# Nanobody substitutions against a DUF1573 domain

The nanobody in this study covered a patch of β-strands and adjoining loops on a DUF1573 domain-containing protein from Bacteroidota. One part of that surface offered a tyrosine among threonines and a glutamine, while another offered histidines, charged side chains and exposed strand backbone. All structures and binding effects described here were computed, and none was measured.

Target sequence: MAKKVIICFIMLNSAAVFGQLAEFGFSDRVHKFDTTTEGEVLSHRYPFINSGDAPLVIAKHKVACECTQVTYPNQPILPGDTASIYMTFDSKGKIGWQYRTIELFANTKKSPTEIEFRVKVVNQR

Starting nanobody: QVQLVESGGGLVQPGGSLRLSCAASGSTVPLAIMGWYRQAPGKQRELVAHIVIIGKTKYADSVKGRFTISRDNAKNTVYLQMNSLKPEDTAVYYCNEADGVESVSSLDSAEALGSWGQGTQVTVSS

Co-folded model of the target and the binder:
Amino acid sequence: MAKKVIICFIMLNSAAVFGQLAEFGFSDRVHKFDTTTEGEVLSHRYPFINSGDAPLVIAKHKVACECTQVTYPNQPILPGDTASIYMTFDSKGKIGWQYRTIELFANTKKSPTEIEFRVKVVNQR
Amino acid sequence: QVQLVESGGGLVQPGGSLRLSCAASGSTVPLAIMGWYRQAPGKQRELVAHIVIIGKTKYADSVKGRFTISRDNAKNTVYLQMNSLKPEDTAVYYCNEADGVESVSSLDSAEALGSWGQGTQVTVSS
Repeated sequence: MAKKVIICFIMLNSAAVFGQLAEFGFSDRVHKFDTTTEGEVLSHRYPFINSGDAPLVIAKHKVACECTQVTYPNQPILPGDTASIYMTFDSKGKIGWQYRTIELFANTKKSPTEIEFRVKVVNQR
Repeated sequence: QVQLVESGGGLVQPGGSLRLSCAASGSTVPLAIMGWYRQAPGKQRELVAHIVIIGKTKYADSVKGRFTISRDNAKNTVYLQMNSLKPEDTAVYYCNEADGVESVSSLDSAEALGSWGQGTQVTVSS
């Protein structure tokens, strides 16, 4: 009564665990603008790769005020593909240091994912 | 390396219309800021209009209400619809991309960074 007790079915389970999530691979999550004059409109692009195993879908974003506008692809971003988050910031009425966050709600392990910008706004007319 | 190709220039009578196009190639993502500049004989190159990918636009005062800038982000193409053309609009029109320019007002001068097209002639003459 010898036993050939090799369970071959283990190979079918779960090696695909990581195939269910997307992931933001930003090169830089924080951007610092040069000092600007109040009333200036600033623009920046945050490039990223989908470093996960599932198509990345950005469901929504949140910002603190309409002074920050954001756009991004509304189509899924396939694993290994690149895309960008585009923003503008209207500095009218925003004198002083601004530390602002854009929250991205997506099918990623951490949701929301945060990206940031910083700028000193000075009063010149 | 972005390459820009303008088209749509020509000769038109005062009051006429033209539509300029500028196709960008060499970028895998939409360009953040694209614009049109013009240079008349004996003058410096000046801003006509620019458009941010979010859709914000700016126009030179001399063309407001007559010209409309628009873009197709999927094609990385920017357009300039020019209506009610005047002899003063006669110039070479240049397309520009300004990726990496972060202050939109810095585009008011012709010193925008990035790539330029070769230009297309617009002549408004009776």

Numbering runs sequentially along each chain, not by an antibody scheme, and residues belong to the binder unless marked as the target's. At the start, P30 and A32 of CDR1 met target Y86. In CDR2, I53 rested on target T71 and Y86, and I54 on target Q69, T71, M87 and T88. CDR3 paired its backbone with target V41 and S43, while its side chains reached target H31, F33, E40, H44 and R45. This design served as the first lead.

1. P30→D in CDR1 was predicted to be strongly deleterious. The proline's backbone had hydrogen-bonded to target Y86, but the variant could not be placed reliably on the target. Aspartate can make the same backbone bond, so the loss may have been proline's restraint on the loop.

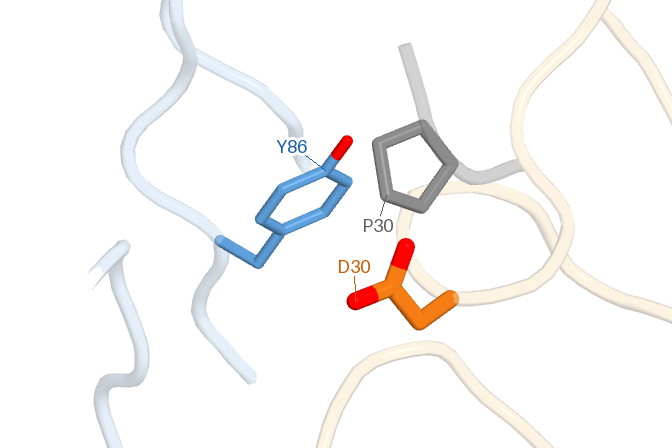
P30→D near target Y86, with the variant laid onto the earlier pose (old side chain gray, new one orange, target residues blue). Throughout, dashed lines are the polar contacts of just the one model drawn; only those that persist from model to model count as bonds in the text.

2. V104→I in CDR3 was expected to help, and the variant became the current lead. Isoleucine kept valine's backbone pairing and packing with target V41 and added a backbone hydrogen bond to target E40. Both residues are β-branched and suit an extended strand, so the extra carbon may have refined the fit without disturbing the pairing.

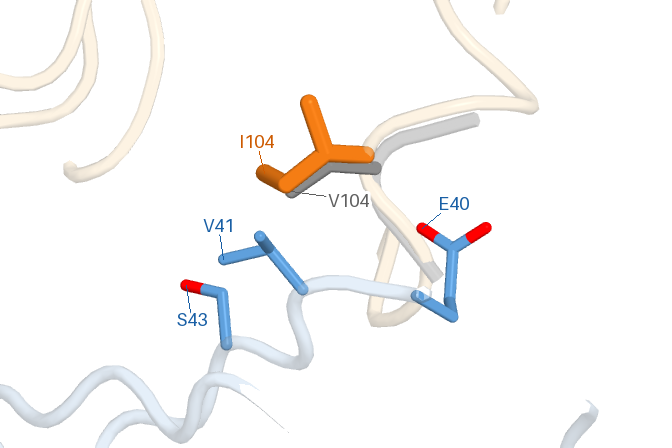
V104→I beside target E40, V41 and S43.

3. With I54→G in CDR2, the modelled interaction got weaker, and the lead stayed. Isoleucine had lain against target Q69, V70, T71, M87 and T88, whereas glycine only grazed target Q69. The binder shifted, and P30 and I53 lost their contacts with target Y86. Salt bridges gained from K56 to target D90 and from D99 to target R45 apparently could not replace the packing.

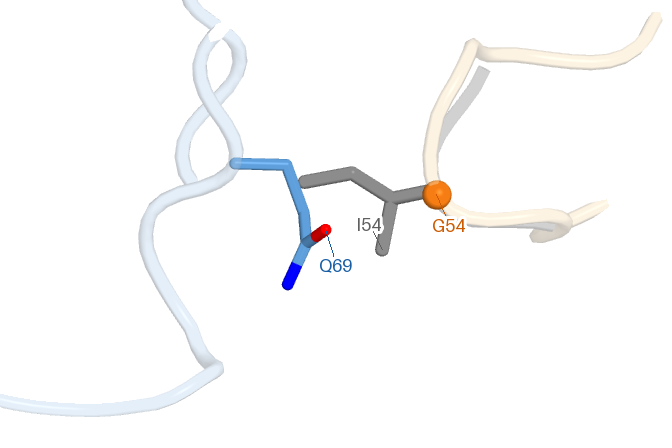
I54→G near target Q69, with the old binder laid onto the new pose.

4. I53→V in CDR2 was expected to hurt badly and was dropped. Isoleucine had leaned on target T71 and Y86, and with valine no dependable binding arrangement emerged. Valine keeps the branching but is one carbon smaller, which suggests that reach mattered here.

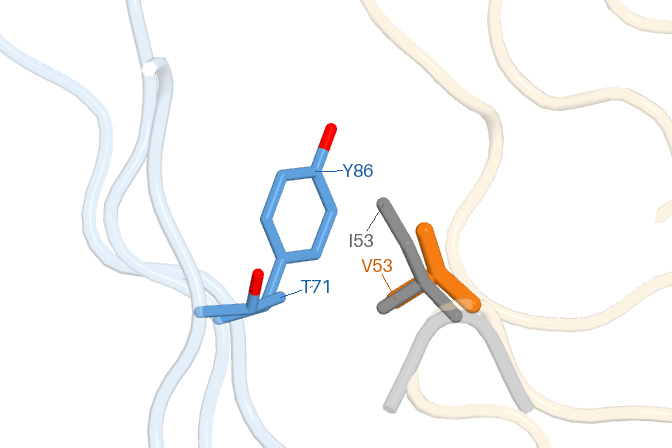
I53→V beside target T71 and Y86.

5. I54→L in CDR2 made the modelled interaction much weaker than the current lead's. Isoleucine's broad contact around target Q69 and T88 gave way to an uncertain placement of the binder. Leucine has the same size and similar hydrophobicity but branches farther from the backbone, so shape was the likely problem.

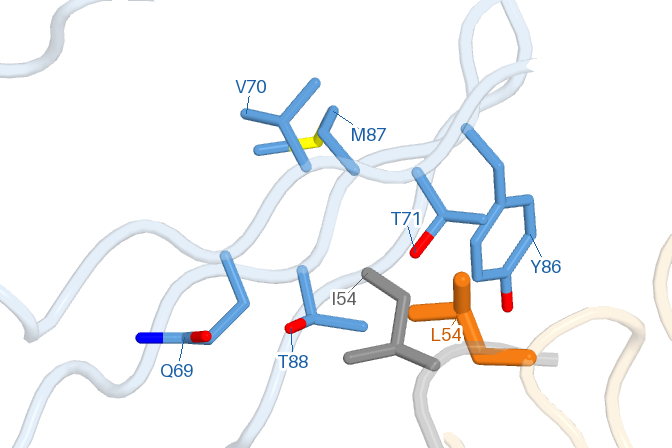
I54→L among target Q69, V70, T71, Y86, M87 and T88.

6. V101→Y in CDR3 was predicted to be highly deleterious and was not kept. Valine had only brushed target S43, yet the variant had no convincing docked position. Losing so faint a contact does not explain this, though the large ring may have disturbed the loop's conformation.

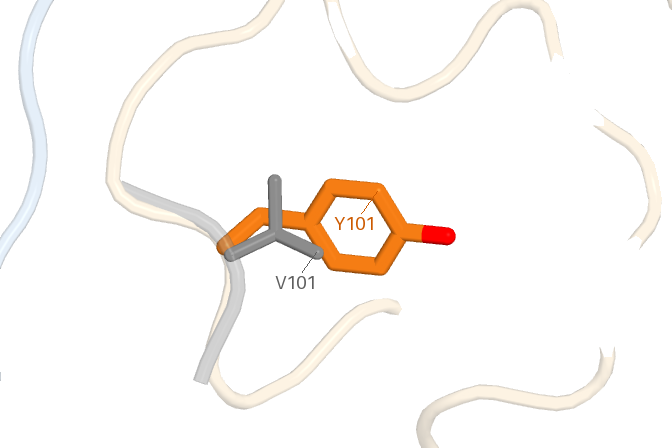
V101→Y, with no target residue close enough to draw.

7. With P30→Y in CDR1, the modelled interaction became far weaker, and proline stayed. The lead's backbone hydrogen bond to target Y86 could not be traced in the variant, whose placement was unreliable. An aromatic residue had now fared as poorly as an acidic one, consistent with a need for proline's rigidity.

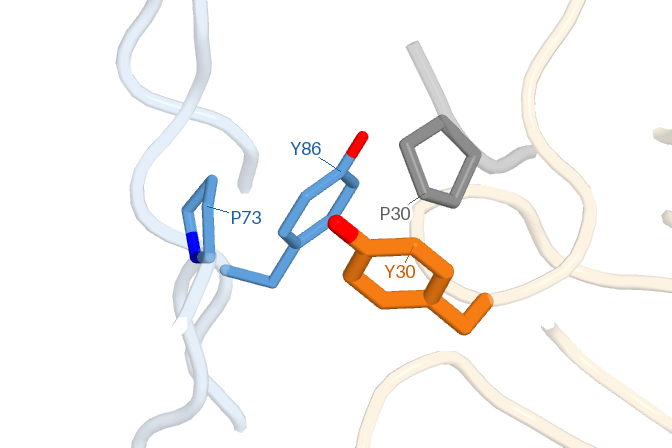
P30→Y near target P73 and Y86, with the variant laid onto the earlier pose.

8. S103→R in CDR3 was predicted to be beneficial and joined I104 in the current lead. Serine had both touched and hydrogen-bonded to target E40. Arginine kept the packing but bonded instead to the backbone of target T35. A long, positive side chain plausibly suited this acidic loop, although no salt bridge appeared.

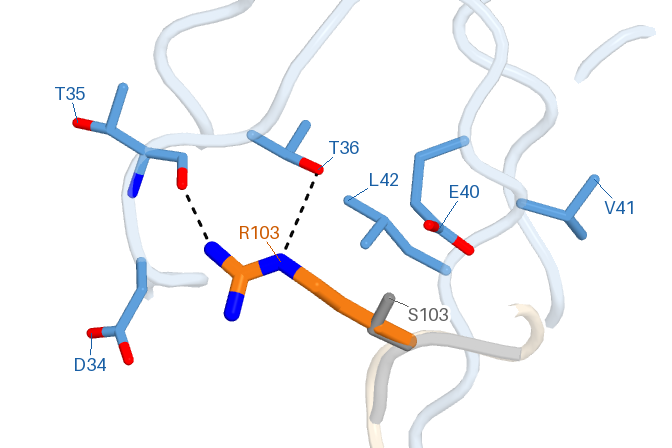
S103→R among target D34, T35, T36 and E40.

9. I104→Y in CDR3 was expected to hurt, so isoleucine remained. Tyrosine preserved the pairing and packing with target V41 and reached target T88. However, the backbone hydrogen bond to target E40 disappeared, as did the contact of K56 with target V41. The ring may have crowded its neighbours, outweighing a new backbone bond from V101 to target S43.

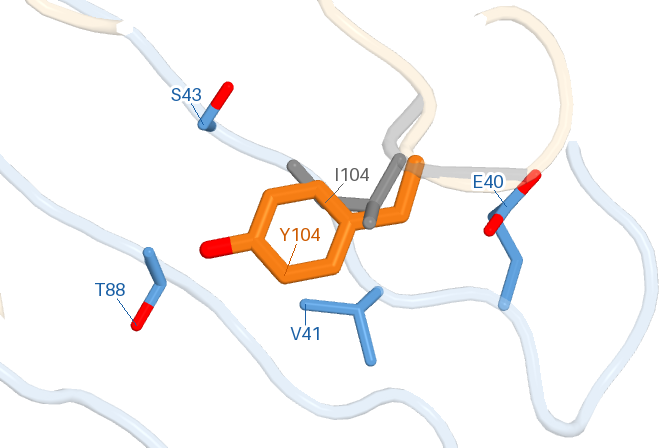
I104→Y beside target E40, V41, S43 and T88.

10. I54→D in CDR2 sharply weakened the modelled interaction and was discarded. Where isoleucine had packed broadly, aspartate scarcely reached target Q69 and T88. In CDR1, T28 lost a hydrogen bond to target T82, and V29 left target A83. A short, charged side chain was probably ill suited to this uncharged patch.

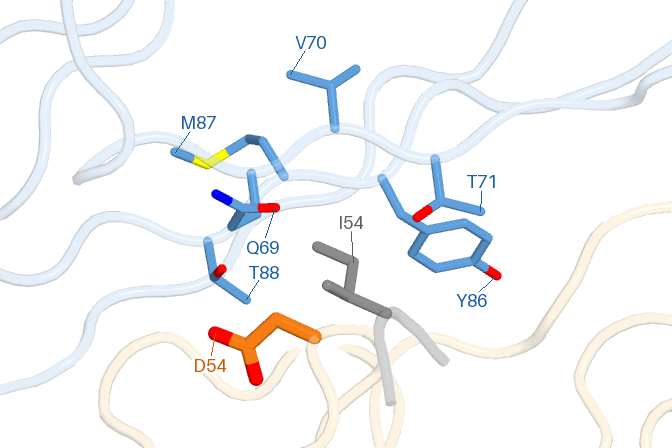
I54→D among target Q69, V70, T71, Y86, M87 and T88.

11. I54→Y in CDR2 was predicted to be strongly deleterious relative to the current lead. Tyrosine hydrogen-bonded to the backbone of target V70 and T71 but gave up packing against target T71, M87 and T88, and I53 came away from target Y86. New polar bonds seemingly could not make up for isoleucine's close fit.

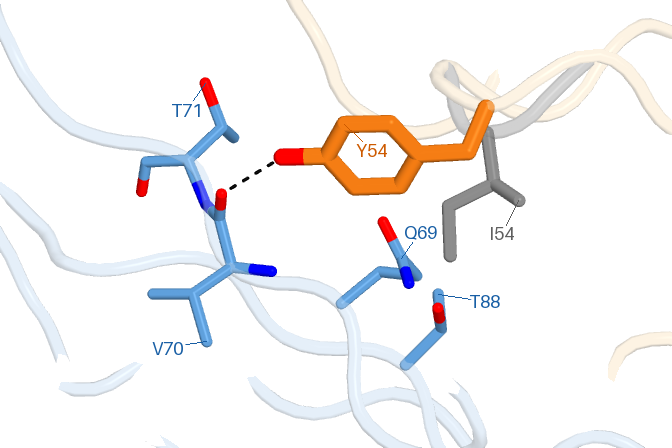
I54→Y near target Q69, V70, T71 and T88, with the old binder laid onto the new pose.

12. With K56→R in CDR2, the modelled interaction got stronger, and the current lead now carried R56, R103 and I104. Lysine had touched target V41 and T88 and hydrogen-bonded to target Q69. Arginine retained only the packing against target V41, so the contacts do not explain the gain.

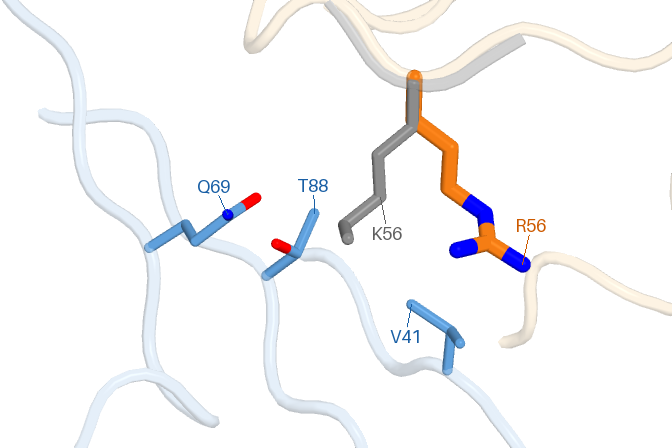
K56→R beside target V41, Q69 and T88.

13. I53→T in CDR2 was expected to hurt greatly and was set aside. Threonine formed a hydrogen bond to target T71 in place of packing against target T71 and Y86. CDR1 also lost its contacts with target T82, A83 and Y86. As with valine, branching alone seemed insufficient without isoleucine's longer nonpolar arm.

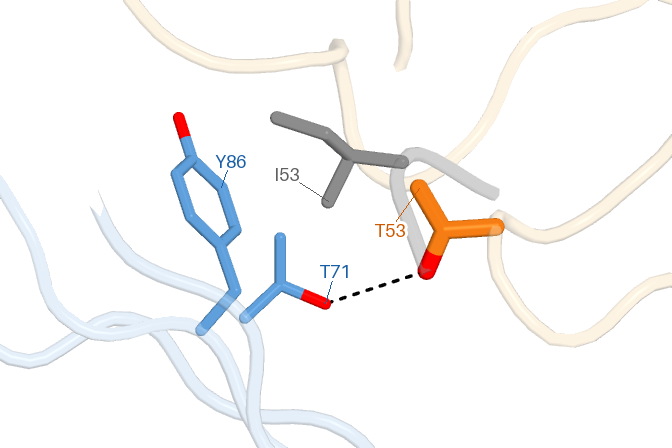
I53→T beside target T71 and Y86.

14. E102→D in CDR3 was predicted to be deleterious, leaving the lead unchanged. Aspartate kept the hydrogen bond to target H31, the contact with target F33 and the backbone pairing with target S43. It lost the bond to target H44 and the packing against target H31. With the charge unchanged, the shorter side chain probably could not span both histidines.

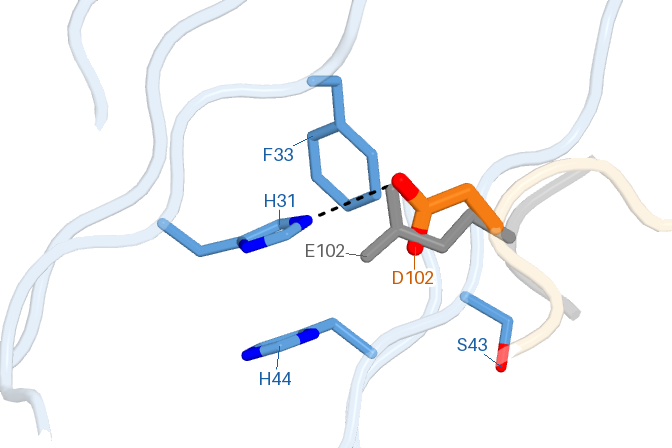
E102→D among target H31, F33, S43 and H44.

15. V101→E in CDR3 was predicted to be neutral and was not adopted. Like valine, glutamate only skimmed target S43, and added packing between D99 and target R45 brought no evident benefit. The side chain probably had too little contact for its charge to matter.

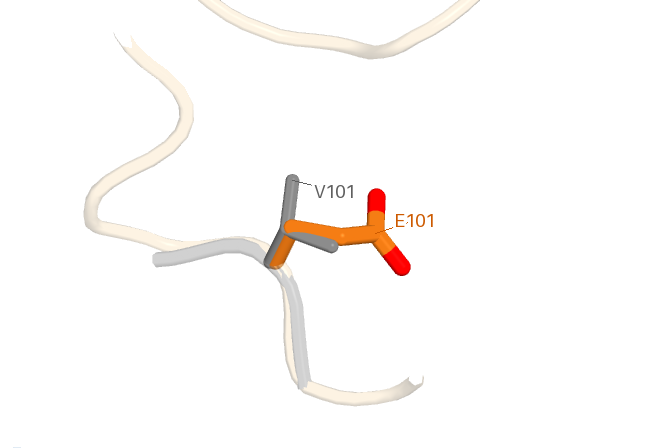
V101→E, with no target residue near enough to show.

16. R103→K in CDR3 left the modelled interaction about as strong as before, so arginine stayed. In the current lead's model, arginine lay against target E40 without its earlier bond to target T35. Lysine made that bond and touched target T36 and E40. The tie suggests that length and positive charge mattered more than this particular hydrogen bond.

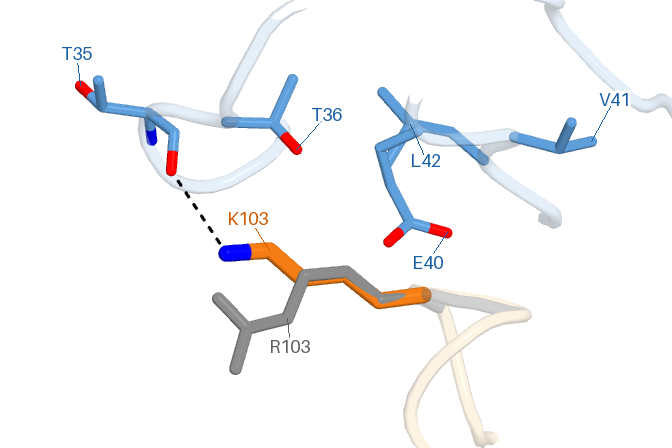
R103→K among target T35, T36, E40, V41 and L42.

17. D99→E in CDR3 was expected neither to help nor to hurt, and aspartate was retained. Both acids formed a salt bridge with target R45. The flexibility of that arginine may have absorbed a change in length that the histidines facing position 102 could not.

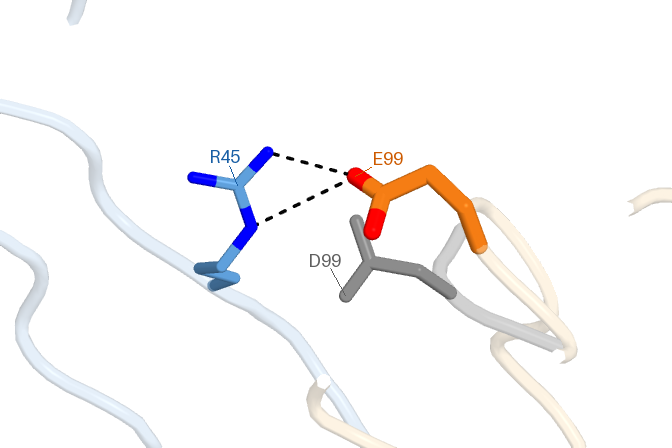
D99→E beside target R45.

18. V101→Q in CDR3 had a neutral predicted effect, and the lead kept valine. Glutamine made the same glancing contact with target S43, while D99 again gained packing against target R45. This position seemed to tolerate flexible side chains, charged or not, though it had not tolerated tyrosine.

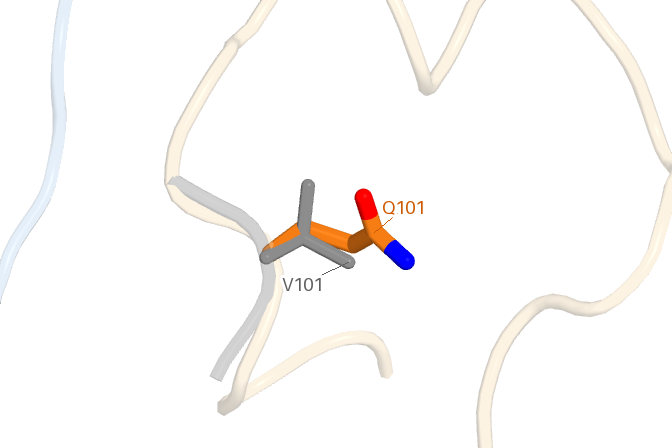
V101→Q, with no target residue close enough to appear.

The best design overall was the lead from trial 12, carrying K56→R + S103→R + V104→I. Its modelled interaction was far stronger than the starting design's, and its interface was predicted with confidence.

Final nanobody: QVQLVESGGGLVQPGGSLRLSCAASGSTVPLAIMGWYRQAPGKQRELVAHIVIIGRTKYADSVKGRFTISRDNAKNTVYLQMNSLKPEDTAVYYCNEADGVERISSLDSAEALGSWGQGTQVTVSS

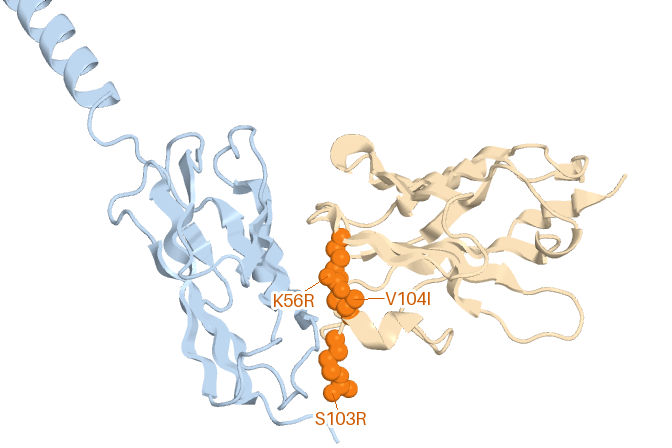
The whole final complex, with the target pale blue, the binder pale orange and side chains that differ from the start as orange spheres.

For this target, the predictions favored closely fitted nonpolar packing from CDR2 together with strand pairing from CDR3. Isoleucine was preferred at 53, against target T71 and Y86, and at 54, against target Q69, T71, M87 and T88. Proline was preferred at 30, and arginine over lysine at 56, near target V41.

In CDR3, they favored glutamate at 102 to reach target H31 and H44, a long positive side chain at 103 beside target E40, and isoleucine at 104 against target V41. Either acid served at 99 opposite target R45, and position 101 accepted valine, glutamate or glutamine.

The predictions argued against replacing P30, shortening the side chains at 53 or 102, altering the shape or polarity of 54, and placing tyrosine at 101 or 104. They also disfavored trading the packing of either CDR2 isoleucine for new hydrogen bonds.